A nanobody against a helical surface of FlgB

A tryptophan stands out from a helix of the flagellar basal body rod protein FlgB from Rhodanobacteraceae, offering a broad, flat ring to a binding partner. The binder here is a 113-residue nanobody. Every structure and outcome described is computed, and none is measured.

Target sequence, possibly one domain of the protein: MDITTEAVRVGLGMAQAQAWAASANIAGVDVPGAKVYRTDFSEALNALDAASRDVAGAGKALSGMSYERITDGIEKDPSRSADQVRLDDQVAQLNIANTTYRTLINGLSRHYALMQLAIKGE

Starting nanobody: EVQLVESGGGVVQPGGSLRLSCVASRIVSSTDPRAWYRQTPGNQRDWLATIFDGGNAMYADSVKGRFTVSRDNAKNTVYLQMNSLRPEDTALYYCRDIVDKYWGQGTLVTVSS

Predicted complex (target, then binder):
Amino acid sequence: MDITTEAVRVGLGMAQAQAWAASANIAGVDVPGAKVYRTDFSEALNALDAASRDVAGAGKALSGMSYERITDGIEKDPSRSADQVRLDDQVAQLNIANTTYRTLINGLSRHYALMQLAIKGE
Amino acid sequence: EVQLVESGGGVVQPGGSLRLSCVASRIVSSTDPRAWYRQTPGNQRDWLATIFDGGNAMYADSVKGRFTVSRDNAKNTVYLQMNSLRPEDTALYYCRDIVDKYWGQGTLVTVSS
């Protein structure tokens, strides 16, 4: 699998996890005792940064960033209660995550189409 | 208090189907993302699938197309439908809550003739 496809896969995972966390926070904004969620994508971002710099071993780092490891970044936010959640921030995060997801899906589809044309001699 | 309980494991012939259930206690949020793993002797647990509260799911390549994960949030339950089972699917199957990092105790699936 080429490094572009792996990077998009990691980005899709992060976008999906972020959309979930934002959506969960929005749903809990008026619910007493609701959990507040955050995301920590440090490992995934480090792998993507290594790939963007064409560092040796970047392909293995990306391949090792499974969907499971990406979603392990979803956690409770112990620093906030539900009444401290800013709805406008969460809606913005949800919109960014959804737009990112759609953009990556479309980009992956175009990438595969170009690869198949090259393989078939088109 | 036990947080997650898997059930539905058993013995099945190759090509058969089995449906696993994972019931979570009320202290586990019914909207948390849930995942299924499996483990064979001498190996670490392998991730199989993760499902979000809206029903969107991601699968490991080894089970894609054969396994389907679903959930019933009202029952705080997630399911793993396993079709076209193979002997290499023989394992102890675990449920996990992603946010609180809880594990169930596992349910054994044996695929053999």

Numbering runs sequentially along each chain, without an antibody scheme. The tryptophan is the target's W20. The site also includes helical residues Q16, Y67, E68, T71 and D72, strand residues Y37, I74 and K76, and nearby K35. Each trial makes one substitution in the current lead, initially the starting nanobody, and only a predicted improvement is carried forward.

The first trial, D100S, replaces a CDR3 aspartate that forms salt bridges with the target's K35 and K76. Following the substitution, predicted binding is reduced. Serine keeps no steady contact, and the binder's F52 loses its packing against the target's I74. A short, neutral side chain is probably a poor partner for the lysines.

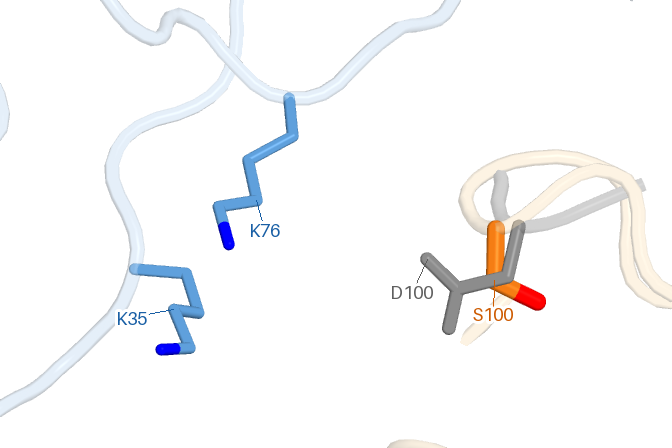
D100S near the target's K35 and K76, with the old side chain gray, the new one orange and target residues blue. Dashes in these pictures mark polar contacts in a single prediction; the discussion ignores those that don't recur across predictions.

S29R changes a CDR1 serine that only grazes the target's K35. Modelled binding afterward is about the same. Arginine gains a hydrogen bond to the target's Y37, but the cost of ordering a long, flexible side chain may offset it.

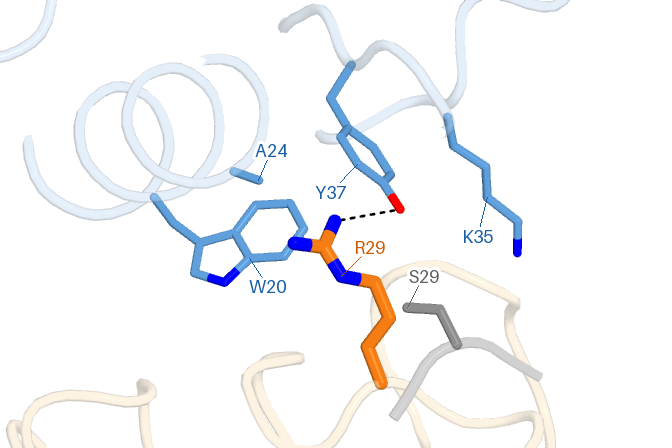
S29R with the target's W20, A24, K35 and Y37.

D100E lengthens the acidic side chain that pairs with the target's K35 and K76. The predicted outcome, against the starting design, is a gain, and this variant becomes the current lead. Glutamate keeps both salt bridges and also packs against K76. Taken with the serine result, this suggests that the position needs a negative charge and benefits from extra reach.

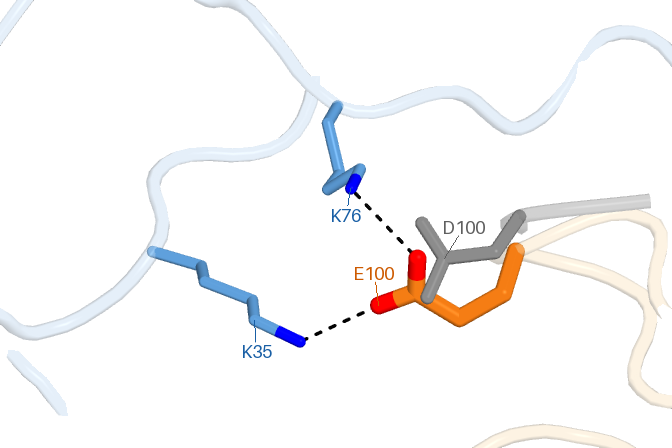
D100E with the target's K35 and K76.

I98L rearranges the branching of a CDR3 residue that lightly brushes the target's T71 and I74. The computed call is far worse, with no reliable placement of the nanobody. Such faint contacts do not explain the result, though isoleucine may help shape the loop.

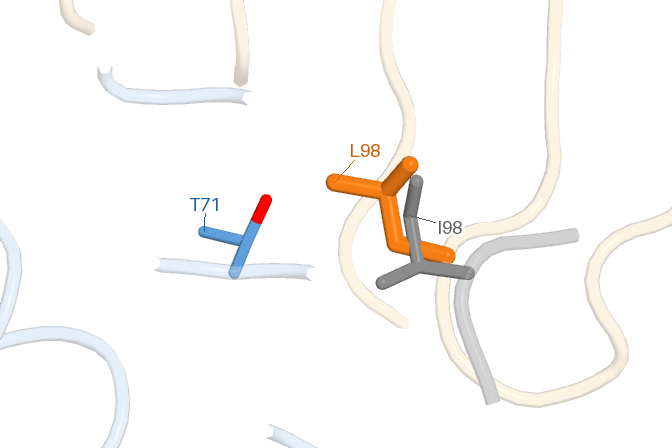
I98L beside the target's T71.

P33R replaces the CDR1 proline that rests against the target's W20. Following this change, predicted binding is sharply reduced, and the model settles on no convincing complex. Proline offers a compact nonpolar face to the tryptophan and restrains its own backbone, and a long, charged arginine probably supplies neither service.

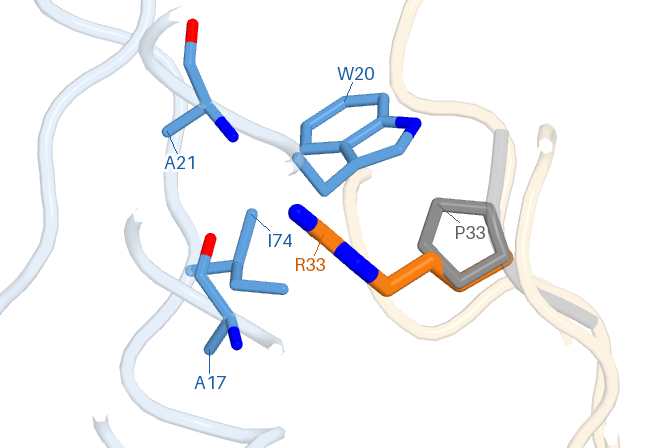
P33R laid onto the earlier design's pose, with the target's A17, W20, A21 and I74.

D53N removes the charge from a CDR2 residue in marginal contact with the target's W20. Binding is expected to be weaker. Asparagine touches W20 just as lightly, while the neighbouring binder residue F52 loses the target's I74. The effect may therefore be indirect, through the set of the loop.

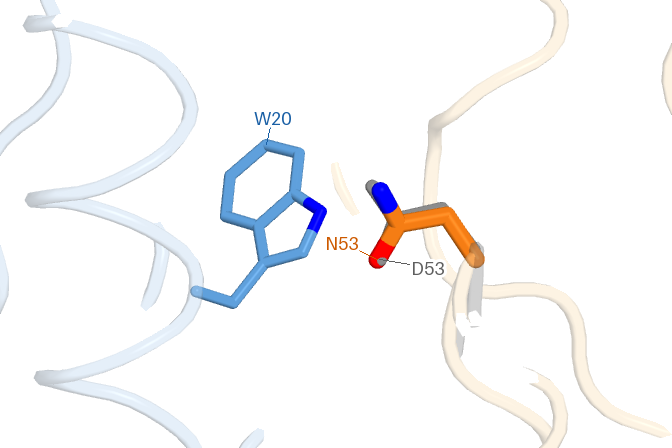
D53N beside the target's W20.

F52P replaces a CDR2 phenylalanine that lies against the target's Q16, W20, Y67, T71 and I74. The predicted outcome is a large loss, with no dependable binding arrangement. Proline probably cannot span the space between the helices as the aromatic ring does, and it may also distort the backbone.

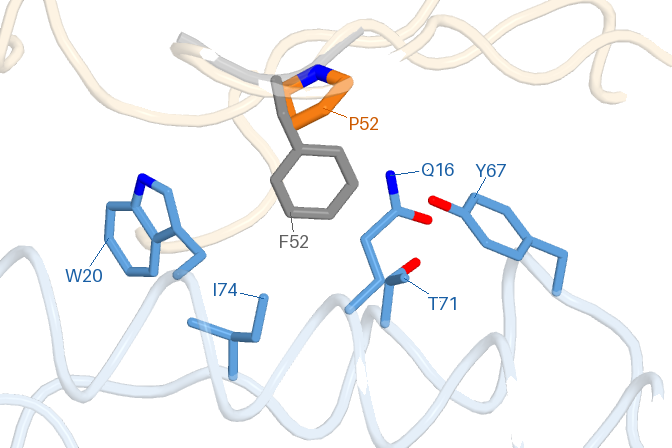
F52P laid onto the earlier design's pose, with the target's Q16, W20, Y67, T71 and I74.

V99W puts a large aromatic group in place of a CDR3 valine nestled against the target's W20, Y37 and K76. The computed verdict is far worse. No trustworthy complex emerges, which suggests that the space cannot take so much bulk.

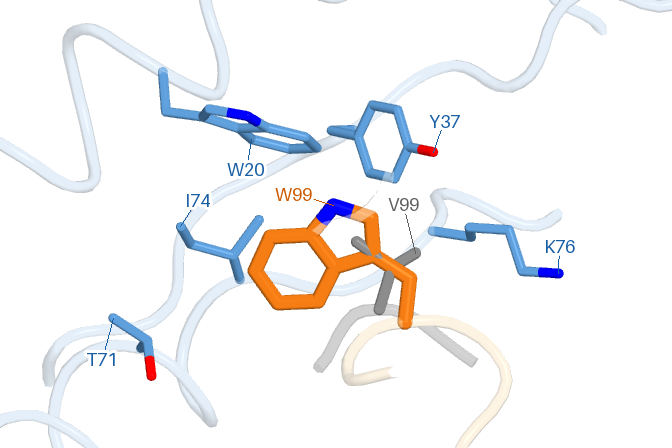
V99W with the target's W20, Y37, T71, I74 and K76.

V99F tests a smaller ring at the same valine, between the target's W20, Y37 and K76. Following the substitution, modelled binding is greatly reduced, and the nanobody's position is again uncertain. Aromatic neighbours might seem to invite another ring, but there is apparently no room for one.

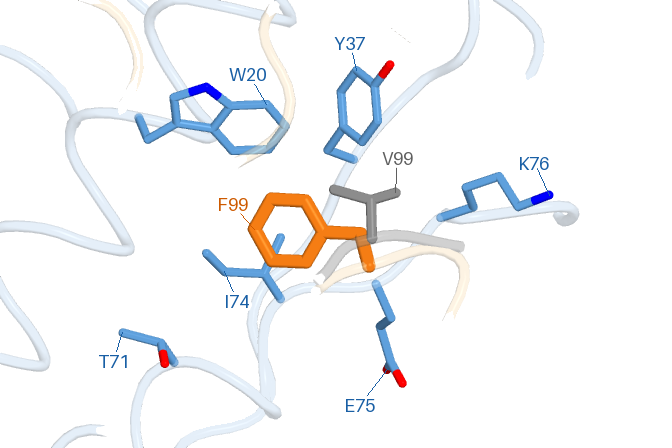
V99F laid onto the earlier design's pose, with the target's W20, Y37, T71, I74, E75 and K76.

V99L adds just one carbon to that valine and keeps it aliphatic. Predicted binding is much weaker, once more without a credible placement. All three replacements are hydrophobic, larger than valine and unbranched at the beta carbon, so size and shape seem to decide the fit.

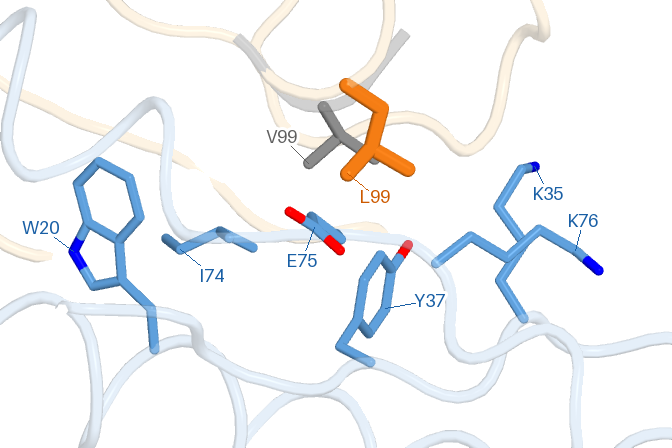
V99L with the target's W20, K35, Y37, I74, E75 and K76.

F52Y adds a hydroxyl to the ring that contacts the target's Q16, W20, Y67, T71 and I74. Against the current lead, the predicted outcome is a wash, and phenylalanine stays. Tyrosine packs against Q16, A17 and W20 and hydrogen-bonds to Y67, but gives up T71 and I74, while the binder's I98 now packs against T71. The gains and losses appear to cancel.

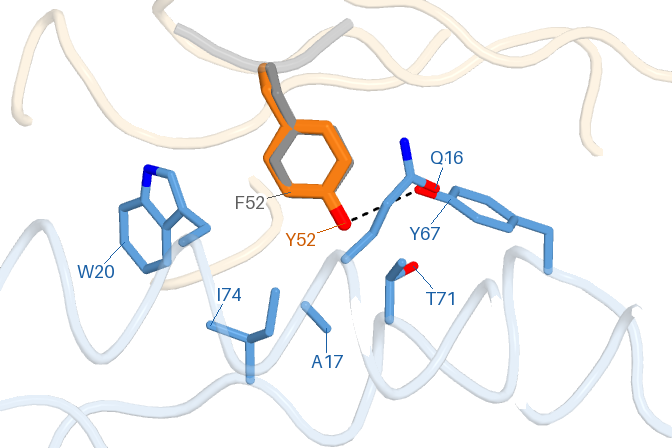
F52Y with the target's Q16, A17, W20, Y67, T71 and I74.

F52N exchanges the same widely connected ring for a small amide. The computed call is far worse, and no well-defined complex results. With tyrosine tolerated and both proline and asparagine disfavored, the position appears to need a broad aromatic surface.

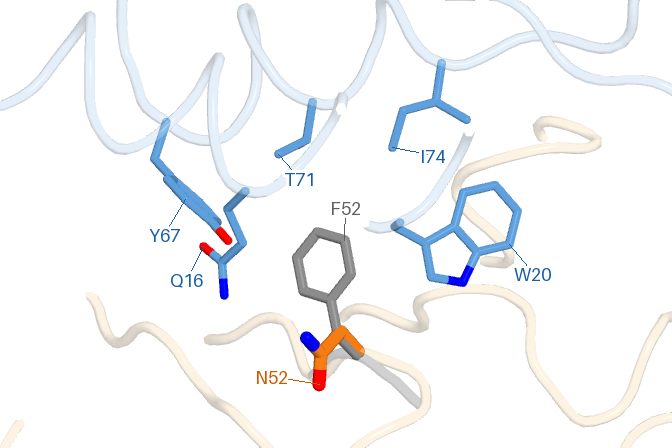
F52N laid onto the earlier design's pose, with the target's Q16, W20, Y67, T71 and I74.

I98D places a charge where isoleucine skims the target's T71 and I74. Following the change, predicted binding is reduced. Aspartate packs against T71 and hydrogen-bonds to it, and the binder's M58 gains the target's Q16. However, the binder's W47 loses its packing on the target's E68, and its T50 and F52 lose the target's Y67. The local bond seems to come at the price of a shifted interface.

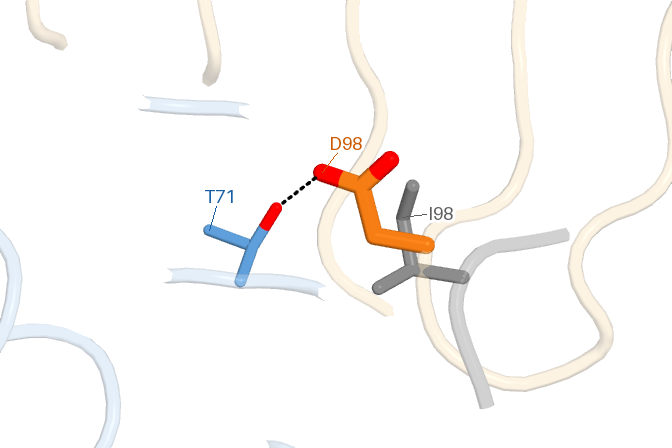
I98D beside the target's T71.

I98T swaps that lightly engaged isoleucine for a smaller, polar residue with the same beta branching. Modelled binding is weaker. Threonine packs against the target's T71, but the binder's F52 loses the target's I74. Neither hydrophobicity nor branching alone appears sufficient here, and the contacts leave the preference for isoleucine largely unexplained.

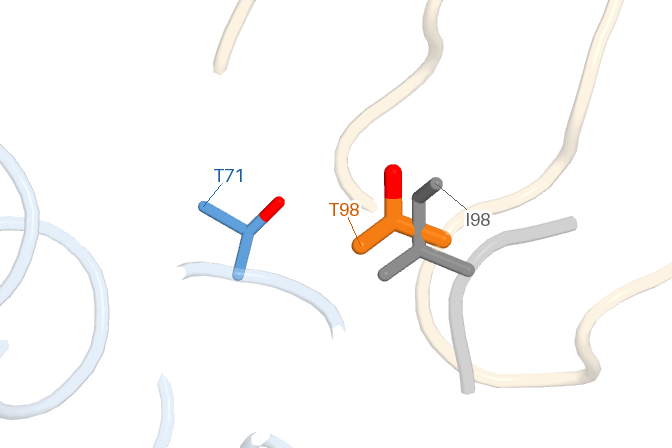
I98T beside the target's T71.

D53I puts a hydrophobic side chain in place of the aspartate at the edge of the target's W20. The predicted outcome is a large loss. Isoleucine makes no lasting contact, and the binder's F52 again parts from the target's I74. Both replacements at this position remove the carboxylate and disturb F52, so aspartate may help hold CDR2 in shape.

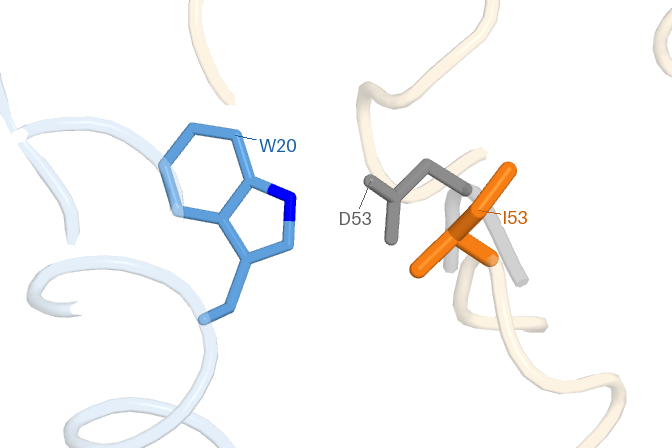
D53I beside the target's W20.

M58F replaces a CDR2 methionine that lies against the target's Y67. The computed call is far better, and this variant becomes the current lead. Phenylalanine packs against both Q16 and Y67, and the binder's N56 gains hydrogen bonds to the target's Q16 and Y101. The binder's T50 and F52 give up Y67, and its E100 no longer packs against the target's K76. The rigid ring probably covers this patch better than methionine and settles CDR2 where N56 can reach its partners.

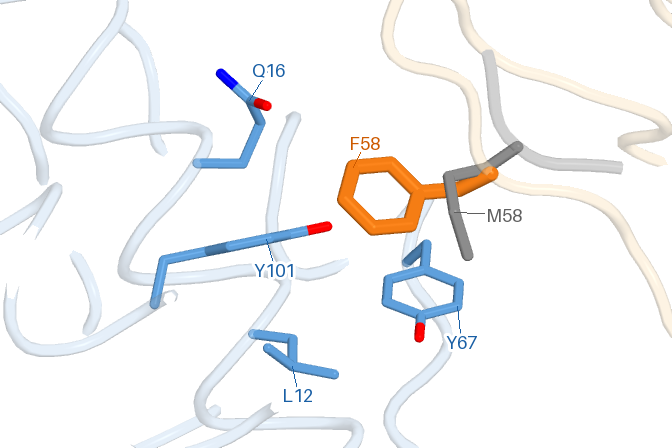
M58F with the target's L12, Q16, Y67 and Y101.

The best design carries D100E and M58F. It is predicted to bind far better than the starting nanobody, with a confidently modelled interface.

Final nanobody: EVQLVESGGGVVQPGGSLRLSCVASRIVSSTDPRAWYRQTPGNQRDWLATIFDGGNAFYADSVKGRFTVSRDNAKNTVYLQMNSLRPEDTALYYCRDIVEKYWGQGTLVTVSS

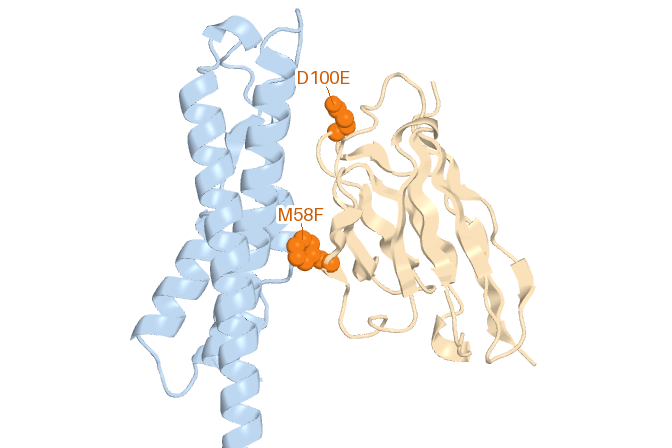
The whole final complex, with the target pale blue, the binder pale orange and the side chains changed by D100E and M58F as orange spheres.

For this target, the predictions favor close-fitting nonpolar groups around W20: the binder's compact P33, an aromatic ring at position 52, and the small V99, which also meets the target's Y37 and I74. They favor phenylalanine at binder position 58 against the target's Q16 and Y67, with the binder's N56 bonding to Q16 and Y101. Position 100 is best served by an acid with glutamate's reach, which in the final model pairs with the target's K76. The binder's framework Y37 and W47 meet the target's E68, and its T31 backbone bonds to W20, though no trial changes these residues.

The predictions disfavor extra bulk at binder position 99, arginine at 33, loss of the aromatic ring at 52 and loss of the charge at 100. They also favor leaving the binder's D53 and I98 alone, although both touch the target only lightly. An added hydrogen bond is not enough by itself, since those made by S29R, F52Y and I98D bring no predicted gain.